User: How does a nanobody grip a surface where greasy side chains lie among charged ones and exposed backbone? The target is uroporphyrin-III C-methyltransferase from Parvarchaeum.

Target sequence: MIEIARVYNHKHDDFSILVDRVWPRGLKKQDVMADLWARDIAPSNQLRKWFSHDETKWKEFRTRYIKELSSKENLSRLKEIKELEKKHVKITLLFGAKNEKYNQAVVLKSVLDKMK

Starting nanobody: QVQLQESGGGLVQAGGSLRLSCAASGRTDDISLMGWFRQAPGKEREFVATIFFELGRTYYTDSVKGRFTISRDNAKNTVYLQMNSLKPDDTAVYYCAASLSNSLLPWKPSAYDYWGQGTQVTVSS

Structure prediction before any mutation:
Amino acid sequence: MIEIARVYNHKHDDFSILVDRVWPRGLKKQDVMADLWARDIAPSNQLRKWFSHDETKWKEFRTRYIKELSSKENLSRLKEIKELEKKHVKITLLFGAKNEKYNQAVVLKSVLDKMK
Amino acid sequence: QVQLQESGGGLVQAGGSLRLSCAASGRTDDISLMGWFRQAPGKEREFVATIFFELGRTYYTDSVKGRFTISRDNAKNTVYLQMNSLKPDDTAVYYCAASLSNSLLPWKPSAYDYWGQGTQVTVSS
Repeated sequence: MIEIARVYNHKHDDFSILVDRVWPRGLKKQDVMADLWARDIAPSNQLRKWFSHDETKWKEFRTRYIKELSSKENLSRLKEIKELEKKHVKITLLFGAKNEKYNQAVVLKSVLDKMK
Repeated sequence: QVQLQESGGGLVQAGGSLRLSCAASGRTDDISLMGWFRQAPGKEREFVATIFFELGRTYYTDSVKGRFTISRDNAKNTVYLQMNSLKPDDTAVYYCAASLSNSLLPWKPSAYDYWGQGTQVTVSS
């Protein structure tokens, strides 16, 4: 099962993966509650900067990010996360964005939930 | 180009302890994780322990939890495996491995790009 949560609100109870490309503002690495940092699966720097958490760009962001996830490298990373899901029963994808509805972790969860 | 050199193997009685070391040299800046695998005669190489360099998280196979500790010397590209309460079933060649990729599956040998030559650990009853 894949869940999402803000990294700032997360508690240590499930296997958790940070899916931001850049380190979350205001967190020291020693204070981070993530088990893994999968920065390479996150949106490209170009896509991240273009989106800038602008809700009016959500549909295009989702389309472009799903396209980025179709690369051979990202398909391999998605398969790794699916294997971790089988091992841990539940995985939480952590994100730094304040907008919990419109962020990359929402897209990642939707893609992962459709994978076998 | 990364070279891995293990040391610290040997013969020890059951219940004893050993500390393995693995020193990485060459182009080490991009190492994302290092770990230990072991192989007994006639068996497949199995995962023992790994440490992720970025967050310092550690993972162990179930049979060594509570007995083995992996650690890293941050000033050096050296990882250690402290093995306590050793059992005859721990007898194997122990291999150090390093990955330059950000793999999330540290128990798979295919996640690792570089391997040491191995060091023999023999635990007598």

Model: It has to cover the nonpolar groups without stranding the polar ones. In the starting model, CDR2 lies mainly along the target loop around L36, while CDR3 reaches the helix bearing target E80, E83, L84 and K87. Numbering is sequential along each chain, not an antibody scheme. All structures and effects on binding here come from computation rather than measurement.

User: What does L104Q do in the binder's CDR3?

Model: It is predicted to bind worse. Leucine rests against target L36, A38 and L84, with its backbone hydrogen-bonded to target E80. The glutamine variant cannot be placed reliably, but a polar amide probably suits these nonpolar neighbors poorly. The starting design remains the incumbent, the best so far.

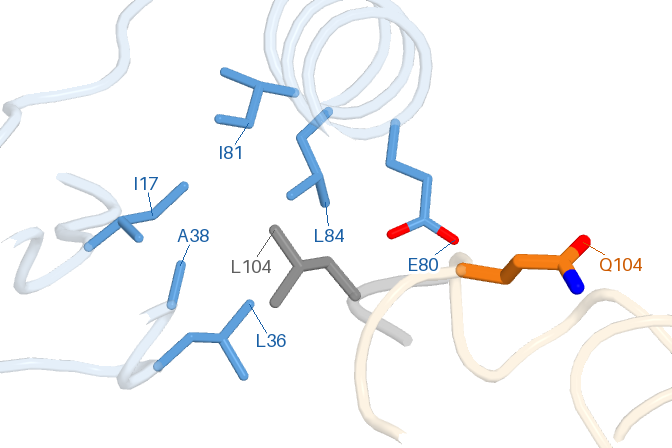
L104Q laid onto the earlier pose near target L36, A38, E80 and L84, with the old side chain gray, the new one orange and target residues blue. Here and below, any dashes link polar atoms that lie close in one sampled model; some don't hold up in repeat predictions, and the text doesn't count them.

User: And P106F, in the same loop?

Model: Predicted affinity increases, and this becomes the incumbent. Proline has no consistent target contact, whereas phenylalanine grazes target L84 and K87; binder L105 meanwhile loses touch with L84. Such light contact hardly explains the gain, and releasing proline's backbone constraint may contribute.

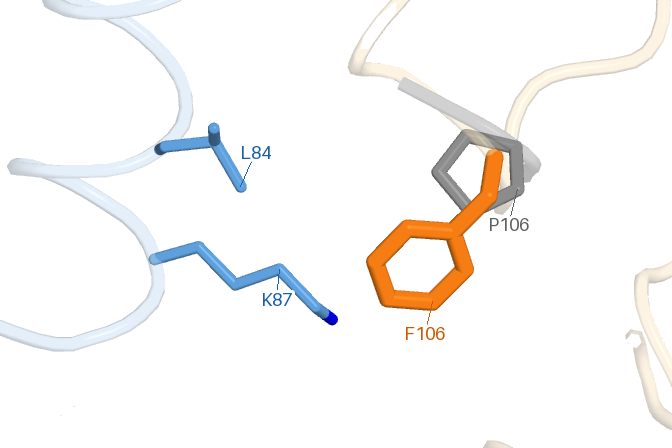
P106F beside target L84 and K87.

User: What about R57P/Y59F in CDR2?

Model: The pair is predicted to be strongly deleterious. Binder R57 hydrogen-bonds to the backbone of target V32 and A34, while binder Y59 lies against target F15 and bonds to the backbone of D35. The variant has no dependable pose. Neither new side chain can donate a hydrogen bond, and proline may distort the loop, but their effects cannot be separated.

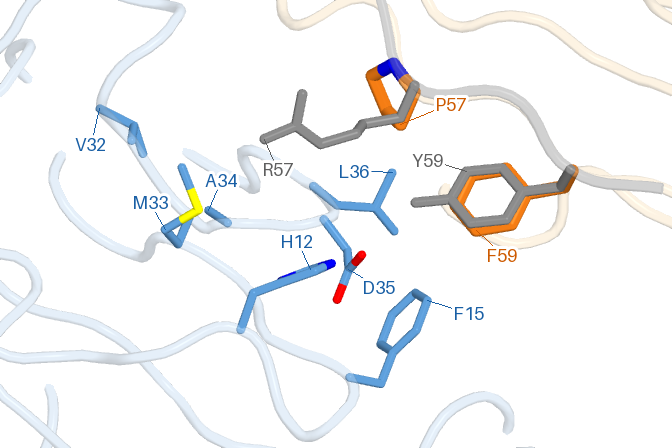
R57P/Y59F with target F15, V32, A34 and D35.

User: How does Y59L/F106R fare?

Model: It is predicted to bind much worse, and its placement is uncertain. Leucine lacks the ring and hydroxyl that binder Y59 offers target F15 and D35. Arginine puts a positive charge where binder F106 grazes target K87, itself positive. Either could be responsible.

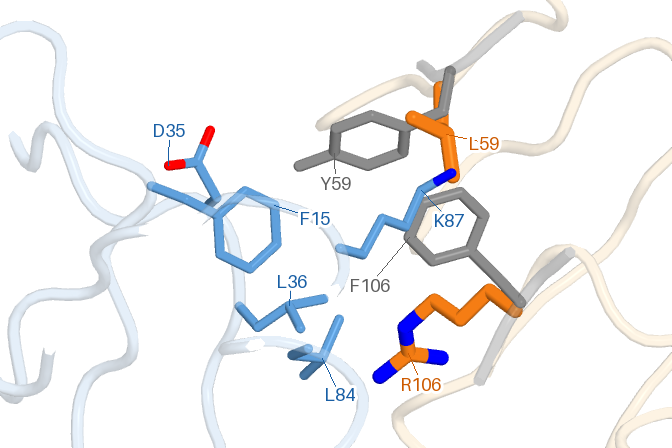
Y59L/F106R with target F15, D35, L84 and K87.

User: What happens with S103F in CDR3?

Model: Predicted affinity decreases sharply. Serine's hydrogen bond to target E80 gives way to a ring leaning on that glutamate, and the binder shifts. CDR2 picks up contacts with target D14, F15 and M33, but binder E54 loses target W37 and its salt bridge to R39, and binder L55 leaves target W23. A small hydroxyl seems to suit this spot better than a bulky ring.

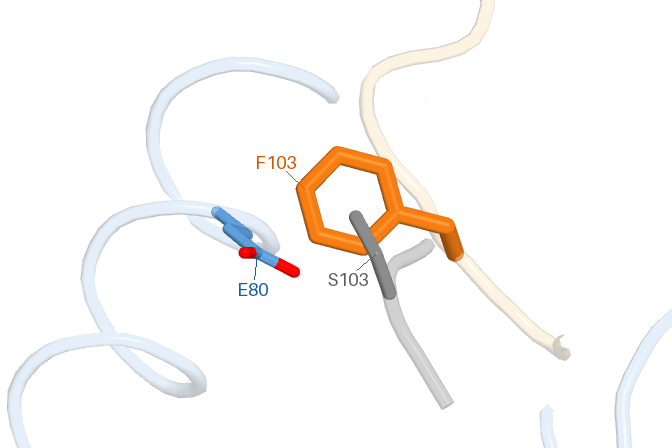
S103F next to target E80.

User: And L55V/R57I in CDR2?

Model: These mutations are predicted to be highly deleterious together, and no trustworthy pose emerges. Binder L55 nestles among target W23, K29, A34 and L36, which a shorter valine may not reach. Isoleucine cannot reproduce binder R57's side-chain hydrogen bonds to the target backbone. Both are plausible costs.

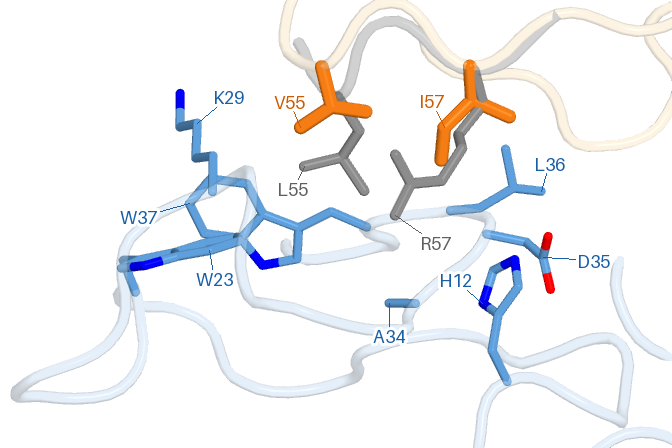
L55V/R57I laid onto the earlier pose near target W23, K29, A34, D35 and L36.

User: What does W107Y do in CDR3?

Model: It is predicted to be neutral. Tryptophan covers target L84 and K87, while tyrosine keeps only K87. A smaller ring against the lysine's hydrocarbon stem appears sufficient in this setting. With no clear gain, the incumbent keeps W107.

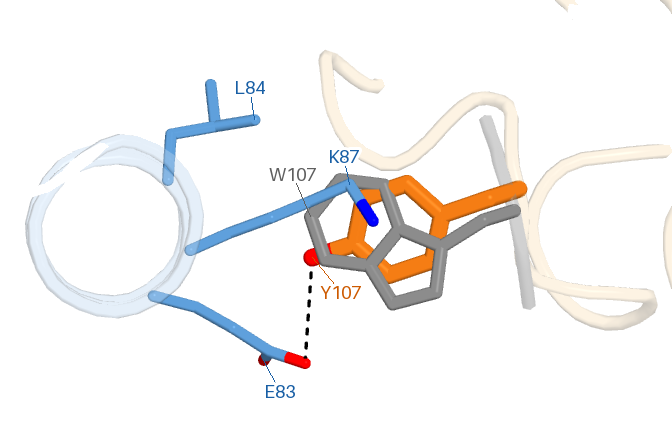
W107Y with target E83, L84 and K87.

User: How about R57F/L105K, with a mutation in each loop?

Model: This variant is predicted to bind far worse. Phenylalanine cannot supply binder R57's hydrogen bonds to target V32 and A34. Binder L105 lies against target E80 and E83, so lysine might seem a natural partner for them, but no reliable pose shows such a pairing. The step cannot tell us how lysine would do alone.

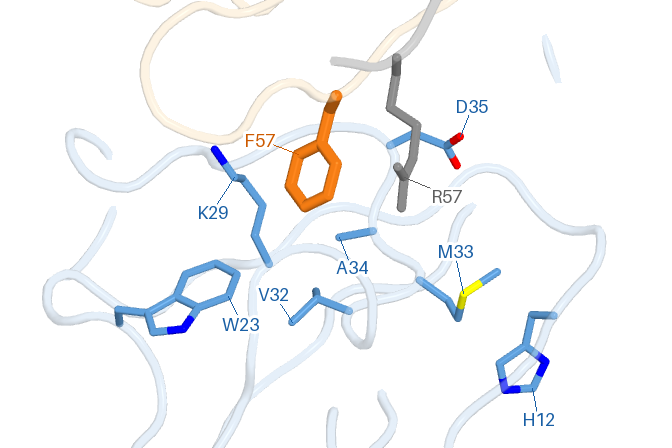
R57F with target V32, M33, A34 and D35.

User: And L104W/K108H, both in CDR3?

Model: Predicted affinity decreases steeply, leaving the binding geometry unresolved. Tryptophan may be too large for the space binder L104 fills among target L36, E80 and L84. Histidine, shorter and mostly uncharged, is unlikely to keep binder K108's salt bridge to target E83. Either change could account for the drop.

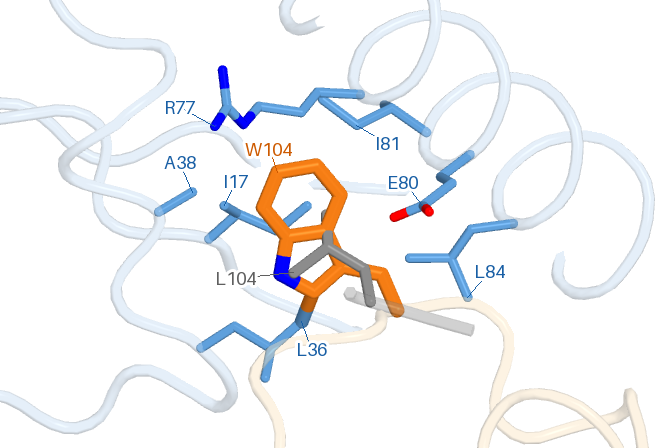
L104W among target L36, R77, E80, I81 and L84.

User: What comes of F52D in CDR2?

Model: Predicted affinity is essentially unchanged. Phenylalanine touches target L36, whereas aspartate has no steady partner on the target. That contact seems dispensable, perhaps because binder L55 and L104 also cover L36. The incumbent retains F52.

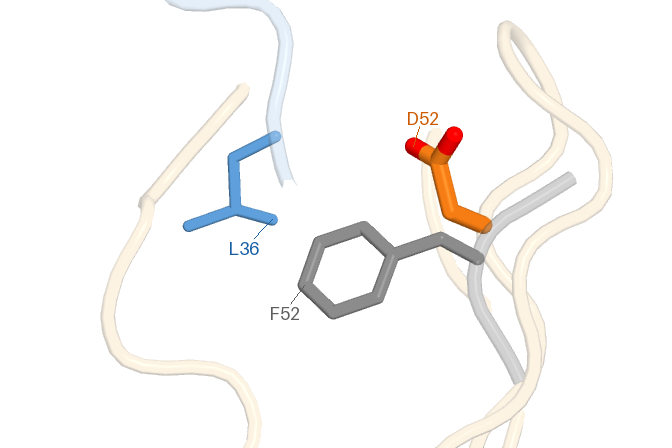
F52D near target L36.

User: What about L105H in CDR3?

Model: On its own, this mutation is predicted to be severely deleterious. Leucine sits against target E80 and E83, and the histidine variant has no convincing pose. Leucine may be covering the glutamates' hydrocarbon stems in a way that a rigid, polar ring cannot. Charged neighbors do not necessarily call for a polar side chain.

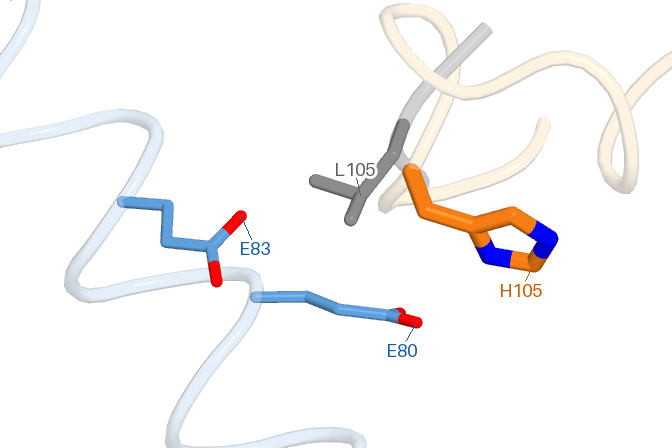
L105H beside target E80 and E83.

User: And L104V?

Model: It is predicted to bind about as well as the incumbent, which stays. Valine keeps target E80 and L84, trades L36 for F15 and loses the backbone hydrogen bond to E80. As the pose shifts, binder F52 gains target F15 and binder L55 exchanges target W23 for M33 and D35, while binder E54 loses target W37 and R39. Unlike glutamine, valine preserves nonpolar character, which may be why it is tolerated.

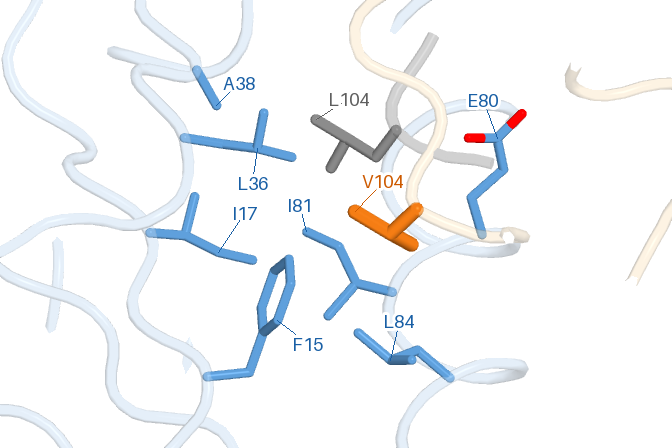
L104V among target F15, L36, E80 and L84.

User: How does N102Y/K108H in CDR3 turn out?

Model: The combination is predicted to bind much worse and cannot be positioned with confidence. Binder N102 only brushes target D40 and E80, and tyrosine may crowd that area. Histidine again threatens the salt bridge from binder K108 to target E83. K108H now features in two large losses, which is suggestive, though neither isolates it.

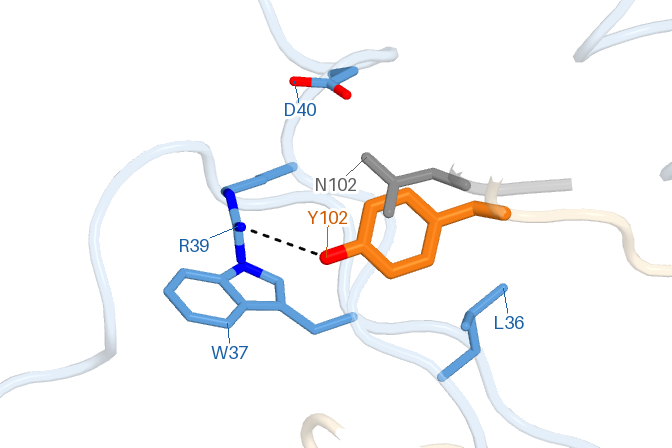
N102Y near target L36, W37, R39 and D40.

User: What does S103D/L104V do?

Model: Predicted affinity decreases greatly, with no reliable pose. The incumbent hydrogen-bonds to target E80 through both S103 and the L104 backbone. Since L104V alone is predicted to be neutral, suspicion falls on S103D, at least alongside valine. Aspartate would replace a hydrogen-bond donor with a negative charge facing the glutamate.

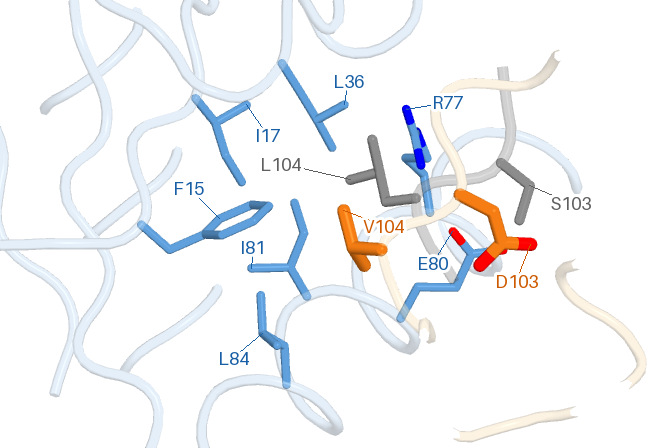
S103D/L104V with target L36, R77, E80 and L84.

User: And L100V/F106Y in CDR3?

Model: The pair is predicted to be strongly beneficial and becomes the incumbent. Where phenylalanine only grazes target L84 and K87, tyrosine rests against target H88 and hydrogen-bonds to it. Target R77 also gains a hydrogen bond from the backbone of binder N102 and contact with binder L104. Neither leucine nor valine at binder position 100 contacts the target consistently. The new hydroxyl is an appealing explanation, but L100V could help by reshaping the loop, so neither earns sole credit.

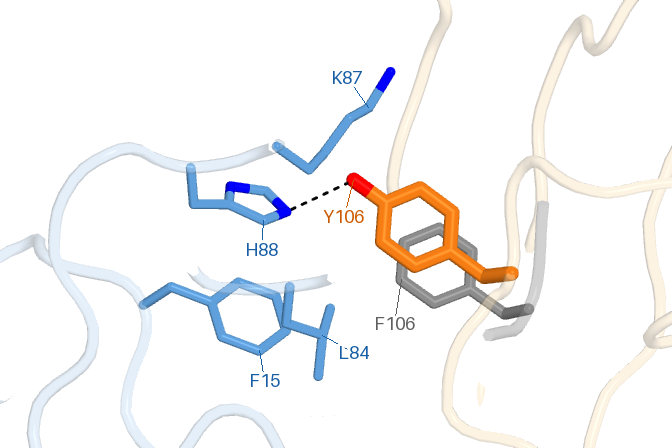
F106Y with target L84, K87 and H88.

User: What about F52I/W107Y?

Model: It is predicted to bind worse, so the incumbent stands. Isoleucine keeps binder F52's contact with target L36, but tyrosine retains only K87 of the target E83, L84 and K87 that tryptophan covers. Binder N102 gains a hydrogen bond to target D40, and binder L104 trades target E80 for A38. Binder L55 loses target K29, and Y106 no longer rests against target H88. W107Y is predicted to be neutral before L100V/F106Y, so the cost may come from F52I, the pairing or the altered CDR3.

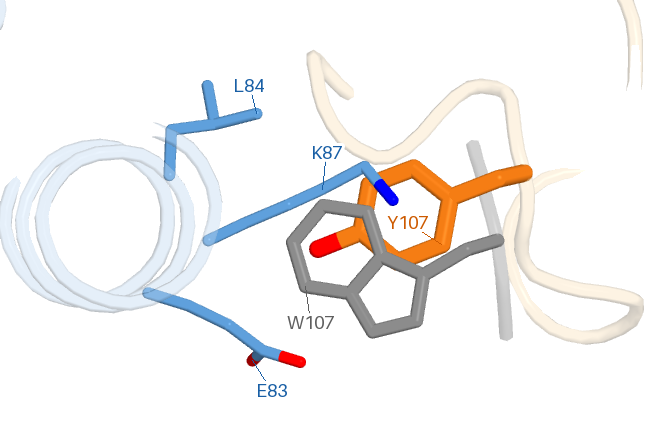
W107Y alongside target E83, L84 and K87.

User: Which design is best overall, and what does this target want from a binder?

Model: The best carries L100V/P106Y, with position 106 reached by way of phenylalanine. It is predicted to bind far better than the start, and its modelled interface is confident.

Final nanobody: QVQLQESGGGLVQAGGSLRLSCAASGRTDDISLMGWFRQAPGKEREFVATIFFELGRTYYTDSVKGRFTISRDNAKNTVYLQMNSLKPDDTAVYYCAASVSNSLLYWKPSAYDYWGQGTQVTVSS

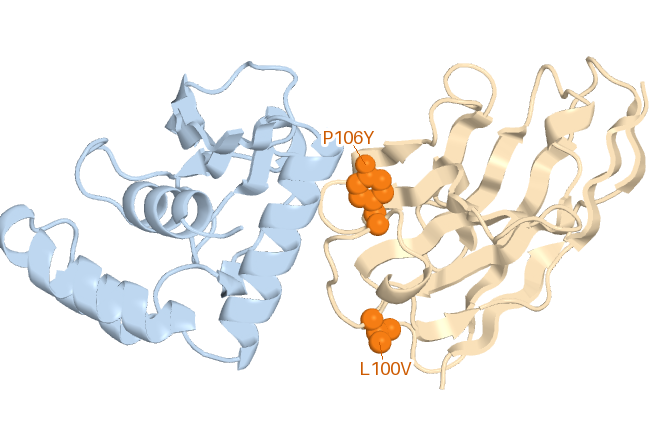
The whole final complex, with the target pale blue, the binder pale orange and side chains that differ from the start as orange spheres.

Along the target helix, the predictions favor a small hydrogen-bond donor at binder position 103 for target E80, a modest aliphatic side chain at 104 against target L84, and leucine at 105 over target E80 and E83. They favor tyrosine at 106 reaching target H88, together with valine at 100, and an aromatic ring at 107 against target K87, with tryptophan the safer choice.

Along the target loop, they favor keeping binder L55 against target W23 and L36, R57 bonded to the target backbone, and Y59 at target F15 and D35. The evidence for these, as for binder K108 opposite target E83, comes only from paired mutations. Binder F52 and the salt bridge from binder E54 to target R39 look more negotiable.

The predictions argue against a bulky ring or negative charge at binder position 103, glutamine at 104, histidine at 105, and giving up the CDR2 hydrogen bonds to the target loop.